A binder for this site on the bacterial peptide methionine sulfoxide reductase MsrB had to fit a chemically mixed surface. A loop and its neighbouring strands placed greasy side chains among charged groups and exposed backbone, and covering such a surface means stripping water from polar and nonpolar atoms alike.

Target sequence: MPRQDEAVAQDKSGDVEKVTIVEVASDGTTKGAVTVDKVVRTKEEWKERLTDEQYYVTREKGTERAFTGKYNKHYEDGVYKCIGCGTPLFASGTKYESGTGWPSFYEPVAEENIDEKMDLSYGMIRTEVLCKRCDAHLGHVFTDGPQPTGLRYCMNSASLDFEPEKKAPSEK

Starting minibinder, 84 residues: SNRQWERGLEMMEDLLKAIEDPEIDVDAIFEKYKGLKPDFLKHMRVSIKIIRRYYKKAKSEEKKEELKRMFKDMVLGSMKKYLQ

A model of the two together, with the target as the first chain:
Amino acid sequence: MPRQDEAVAQDKSGDVEKVTIVEVASDGTTKGAVTVDKVVRTKEEWKERLTDEQYYVTREKGTERAFTGKYNKHYEDGVYKCIGCGTPLFASGTKYESGTGWPSFYEPVAEENIDEKMDLSYGMIRTEVLCKRCDAHLGHVFTDGPQPTGLRYCMNSASLDFEPEKKAPSEK
Amino acid sequence: SNRQWERGLEMMEDLLKAIEDPEIDVDAIFEKYKGLKPDFLKHMRVSIKIIRRYYKKAKSEEKKEELKRMFKDMVLGSMKKYLQ
Repeated sequence: MPRQDEAVAQDKSGDVEKVTIVEVASDGTTKGAVTVDKVVRTKEEWKERLTDEQYYVTREKGTERAFTGKYNKHYEDGVYKCIGCGTPLFASGTKYESGTGWPSFYEPVAEENIDEKMDLSYGMIRTEVLCKRCDAHLGHVFTDGPQPTGLRYCMNSASLDFEPEKKAPSEK
Repeated sequence: SNRQWERGLEMMEDLLKAIEDPEIDVDAIFEKYKGLKPDFLKHMRVSIKIIRRYYKKAKSEEKKEELKRMFKDMVLGSMKKYLQ
């Protein structure tokens, strides 16, 4: 059987930018790097796919209110993916309680899967974290995090979509 | 106030030196200026840690000067918001 038309929703510009991301299993283990098309959509296409809050956060660089996000106190085993494009971003094993009211991770599943950008807004200097594949605004990274990295990736729940770890019938 | 403003300018100069010299104790700077508005100090504490990281990675003197200019502009903007 021929494959389904999985990538039909690509940018209509005719030039498709490619990026390298790392794929992971639902338990966060690396499956390897792949080169994929960048996900580019119109404002209208994003509004159709995202809730108002998801759009505000990921496309307008908004911040969800502290202590309100669905992943703030969420500690199930699995992988947090980009809400916009499904790129794996953070594994549950790096999630920790920071006390900030936003889900916090001390490292991404792969540095390839995110971008970092200086952010001069609001009278301070921060580092914005974006999804490599679709440029969704995810949150910010700070240097006040725990070992082993010393980093705190402070993410908006509205930018994330959690995939639970799939359990095998027997442990390996 | 004029006092908050003048102290903010002094703090900015101390923080600019701390960008260049990682041996400078940033906590001592924040203790010296603890009378400034708390929101201003919070923003400075976040910003100095981040800008030091960028400065350490910078590969040219031109980029280092750009980073100091950006920090100075950010401090002046934050002073205008919180110290007047």

All structures and outcomes here were computed, with no affinity ever measured.

In the starting model, the binder's third helix laid H43, S47, I50 and I51 along target residues Y122 to R126, with V46 against target F142. Further along, binder R53 formed a salt bridge with target E116, and Y54 met target M118 and T127. The fourth helix added nonpolar contacts through M70, F71 and M74. Each mutant was compared with its parent, the best design at that point.

Y54T likely made the binder much looser than the parent. The tyrosine had rested on target M118 and hydrogen-bonded to T127, whereas the mutant could not be placed reliably on the target. Threonine kept a hydroxyl, but probably on too short a side chain to reach the same partners.

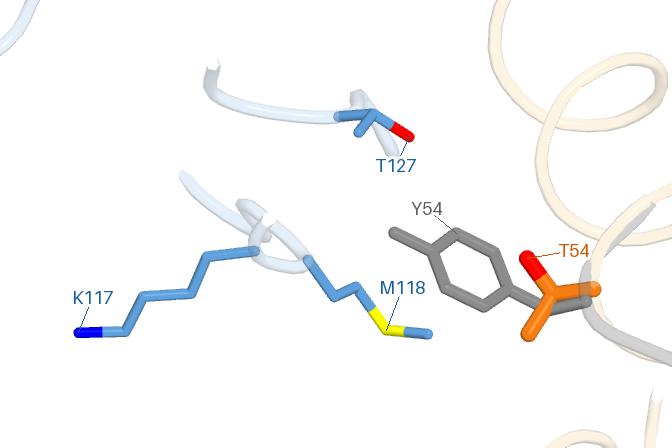
Y54T laid onto the parent's pose near target K117, M118 and T127, with the old side chain gray, the new one orange and target residues blue. Dashes in these pictures mark polar contacts in a single prediction; the description keeps to bonds found in a majority of the models.

In the Y54I mutant, predicted binding was far weaker than in the parent. Again no trustworthy pose emerged. Isoleucine offered a greasy surface without the ring or hydroxyl, suggesting that hydrophobicity alone could not replace the tyrosine's contacts with target M118 and T127.

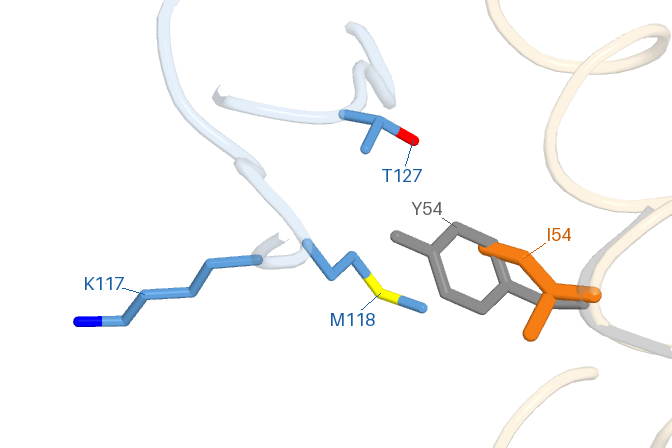
Y54I laid onto the parent's pose, with target K117, M118 and T127.

With M74V, the binder appeared to hold the target more tightly in the model. On the fourth helix, methionine had lain against target G123, M124 and I125. Valine kept these contacts and also touched L120, so the smaller, less flexible side chain may have let the helix settle closer to the loop. This mutant became the parent.

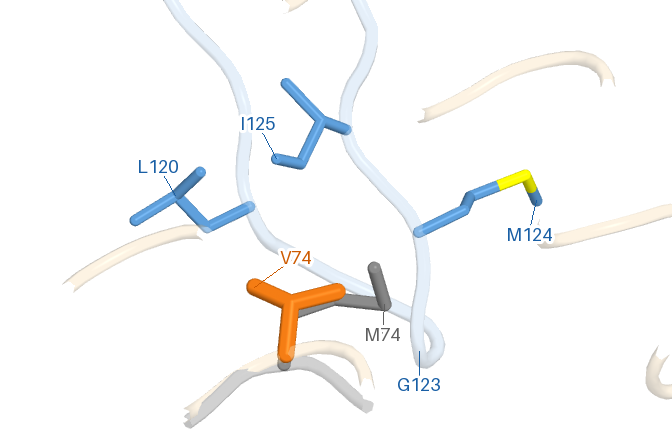
M74V beside target L120, G123, M124 and I125.

R53Y was predicted to make a far looser binder. The third-helix arginine had paired with target E116, while tyrosine lay against T143 instead. A neutral ring apparently could not make up for the lost attraction to the carboxylate, and R53 stayed.

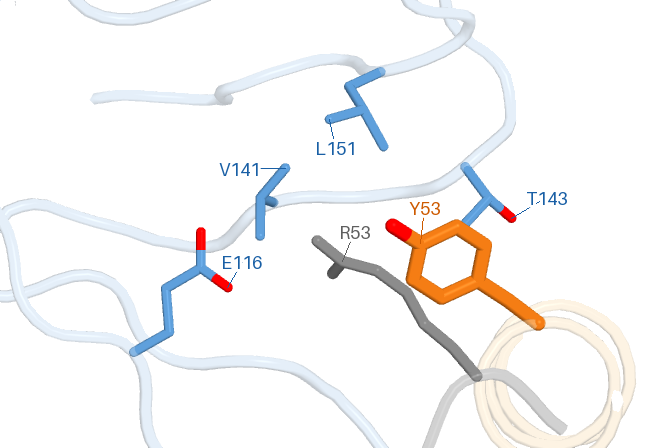
R53Y with target E116, V141, T143 and L151.

In the double mutant I50N and M70I, modelled binding was stronger than in the parent. Asparagine at binder position 50 preserved isoleucine's contacts with target I125 and R126, and added hydrogen bonds to the I125 backbone and to T127. On the fourth helix, I70 covered target M118 and L120 as methionine had. Elsewhere, binder V46 shifted from target F142 to M124, and V74 lost touch with target L120 and G123. An amide satisfying polar groups within the interface was a plausible source of the gain, but neither mutation was tested alone. Both were carried forward.

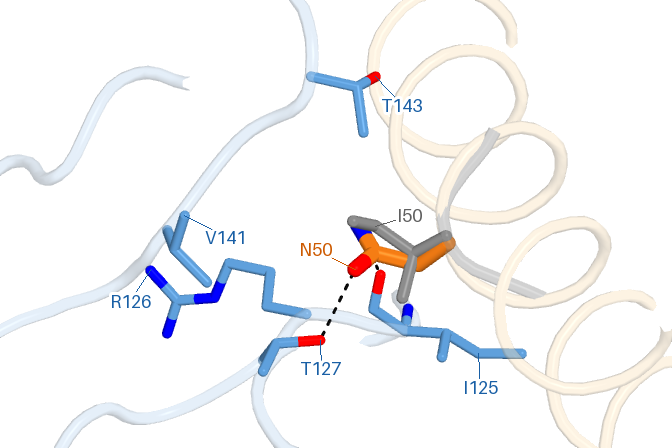
I50N among target I125, R126, T127, V141 and T143.

With I70S, the binder was expected to bind much less tightly. Serine only grazed target M118 and L120, which isoleucine had covered, and a small polar group was probably a poor match for those greasy side chains. Binder H43 gained a hydrogen bond to the target G123 backbone and V74 regained target L120, but the mutant was still set aside.

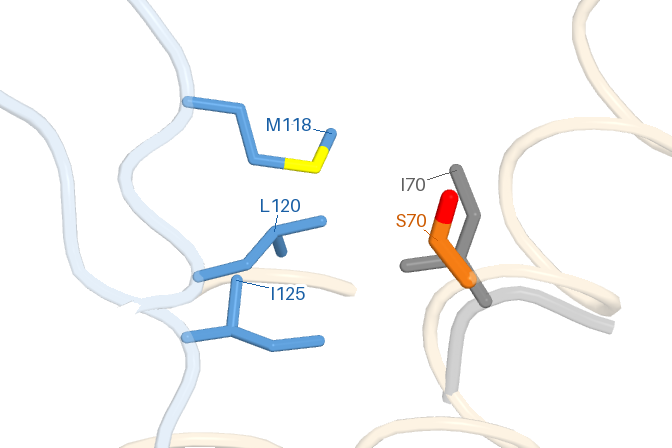
I70S facing target M118, L120 and I125.

V46Y together with R53H likely loosened binding greatly. Tyrosine kept valine's contact with target M124 and added F142, and binder H43 again picked up the target G123 backbone. Histidine, however, found no stable partner where arginine had paired with target E116. Its shorter, mostly neutral side chain made the lost salt bridge a reasonable suspect, as with R53Y, although harm from V46Y could not be excluded.

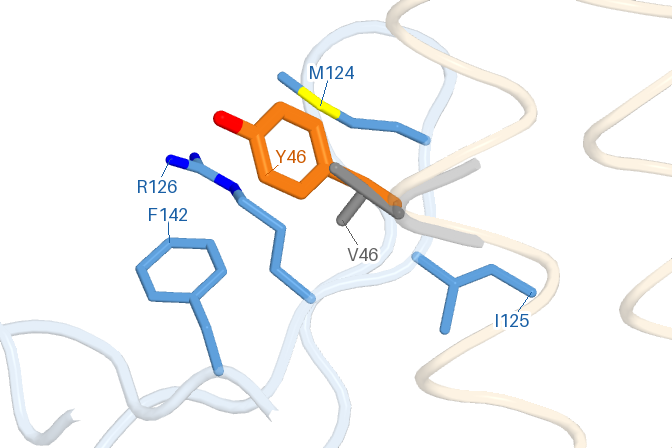
V46Y near target M124, I125, R126 and F142.

In the F71R mutant, the computed association was far weaker than in the parent. The fourth-helix phenylalanine had pressed against target I125, and with arginine there was no dependable arrangement of the complex to inspect. A charge may have been costly in this nonpolar spot, or may have disturbed the binder's own helix packing.

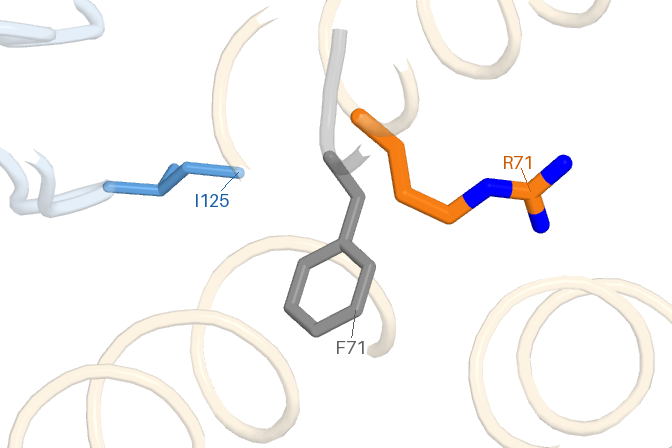
F71R with target I125.

With Y54W, the binder was predicted to grip the target more tightly. Tryptophan retained tyrosine's contact with target M118 and its hydrogen bond to T127, while also lying against E116, K117 and T127. Nearby, binder N50 gained a hydrogen bond to the target T127 backbone, and binder K57 formed a salt bridge with target E116. The indole seemed to supply what threonine and isoleucine had lacked, a broad face combined with a hydrogen-bond donor at long reach. This mutant became the parent.

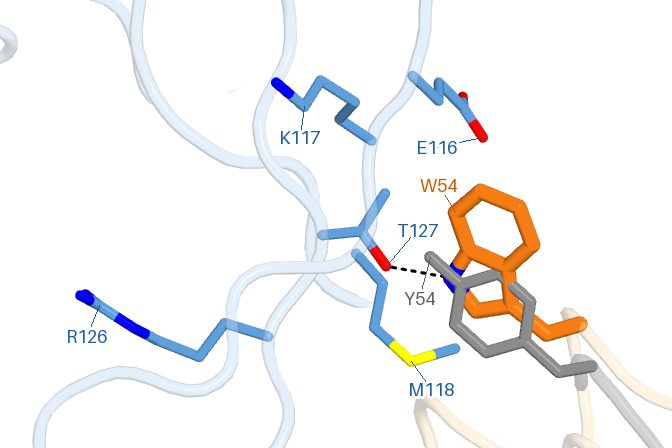
Y54W against target E116, K117, M118, R126 and T127.

H43N with K49L likely left the binder neither tighter nor looser. Histidine had hydrogen-bonded to the backbone of target Y122 and G123. Asparagine kept the Y122 bond and the contact with M124, but simply leaned on G123. At binder position 49, lysine and leucine each only brushed target T143, consistent with a peripheral role. Neither mutation was kept.

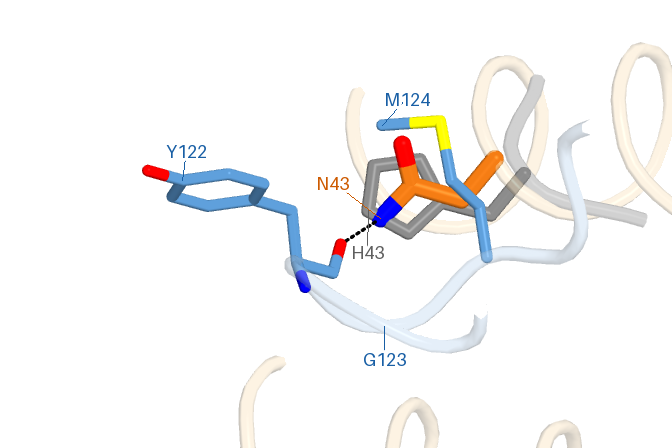
H43N beside target Y122, G123 and M124.

In the N50Q mutant, predicted binding was about as strong as in the parent. Glutamine still touched target I125 and R126 and hydrogen-bonded to T127, but exchanged the backbone bonds at I125 and T127 for one at V141. The longer amide appeared to make a roughly even trade, and N50 remained.

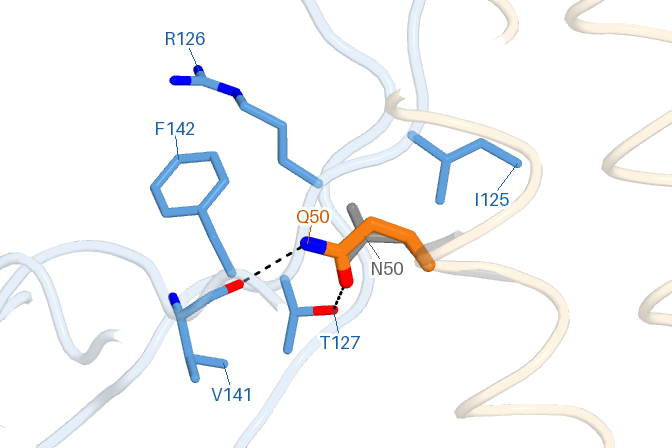
N50Q among target I125, R126, T127, V141 and F142.

With V46K and R53H, the binder appeared to bind far less tightly in the model. Lysine maintained valine's contact with target M124, but histidine gave up the salt bridge and merely skimmed target E116, T127 and T143. Binder F71 also came away from target I125. Every mutant lacking R53 had now fared much worse, which pointed toward the charge pair, though the share due to V46K was unresolved.

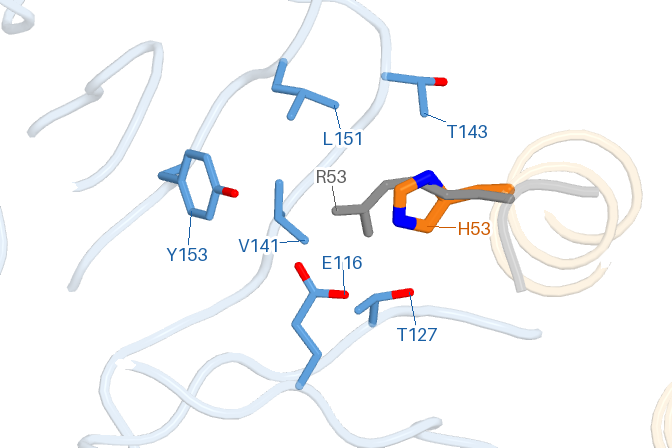
R53H with target E116, T127, V141, T143, L151 and Y153.

K49H combined with W54N was expected to make a looser binder. Binder position 49 again made only glancing contact with target T143. At position 54, asparagine retained target M118 but lost tryptophan's contacts with E116, K117 and T127, including the hydrogen bond. Removal of the large ring was the likelier cause, although the two mutations were not separated.

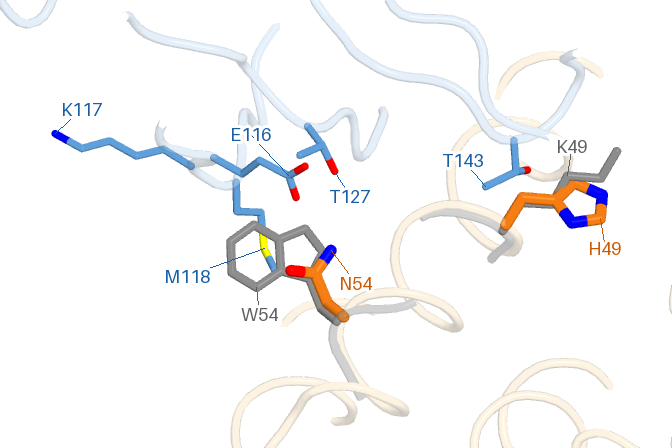
W54N and K49H with target E116, K117, M118, T127 and T143.

In the mutant carrying H43N alone, computed binding roughly matched the parent's. Like histidine, asparagine here hydrogen-bonded to the backbone of both target Y122 and G123 and touched M124, and it also rested on G123. Either polar side chain seemed able to serve this edge of the loop, and the parent was unchanged.

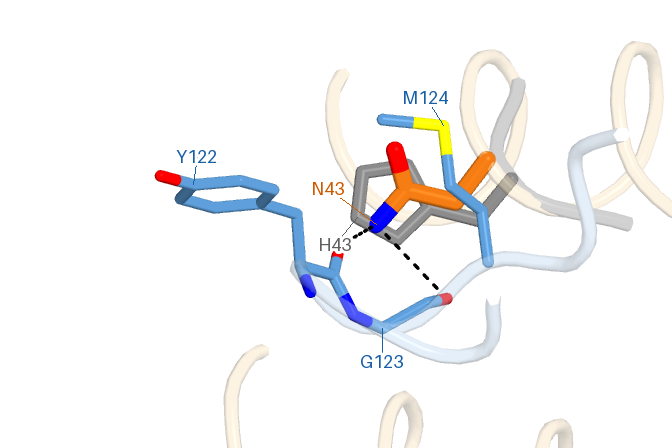
The single mutation H43N near target Y122, G123 and M124.

With S47M, the binder was predicted to bind less tightly. The third-helix serine had both touched target I125 and hydrogen-bonded to its backbone. Methionine lay against M124 and I125 without that bond, and binder H43 lost its bond to the target Y122 backbone. The added nonpolar contact probably did not repay these losses, and the extra bulk may have nudged the helix away from the loop.

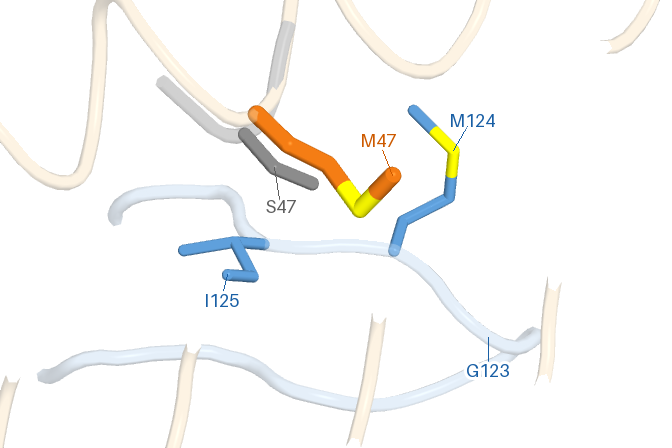
S47M beside target G123, M124 and I125.

The best design overall was the Y54W mutant, which also carried I50N, M70I and M74V. It was predicted to bind far better than the start, and its interface was modelled with confidence.

Final sequence: SNRQWERGLEMMEDLLKAIEDPEIDVDAIFEKYKGLKPDFLKHMRVSIKNIRRWYKKAKSEEKKEELKRIFKDVVLGSMKKYLQ

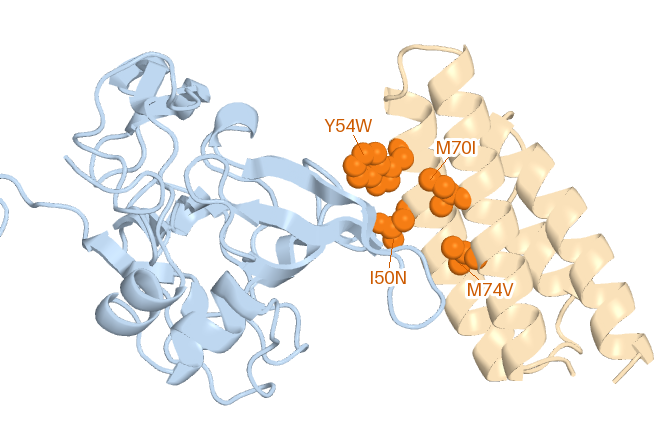
The whole final complex, with the target pale blue, the binder pale orange and the side chains that differ from the start shown as orange spheres.

Taken together, the predictions favored a binder whose third helix met the target's loop backbone with polar side chains. Histidine or asparagine suited position 43 beside target Y122 and G123, and a small serine suited position 47 beside target I125. Either amide served at position 50, within reach of target T127. Further along, the models preferred arginine at 53 opposite target E116, joined by K57, and a large hydrogen-bonding aromatic at 54, with tryptophan ahead of tyrosine.

Against target M118, L120, M124 and I125, the predictions favored a nonpolar face built from binder I70, F71 and a compact V74, with V46 and I51 alongside. They argued against shrinking the aromatic at 54, giving up the positive charge at 53, replacing the hydroxyl at 47 with nonpolar bulk, or putting a small polar residue at 70 or a charged one at 71.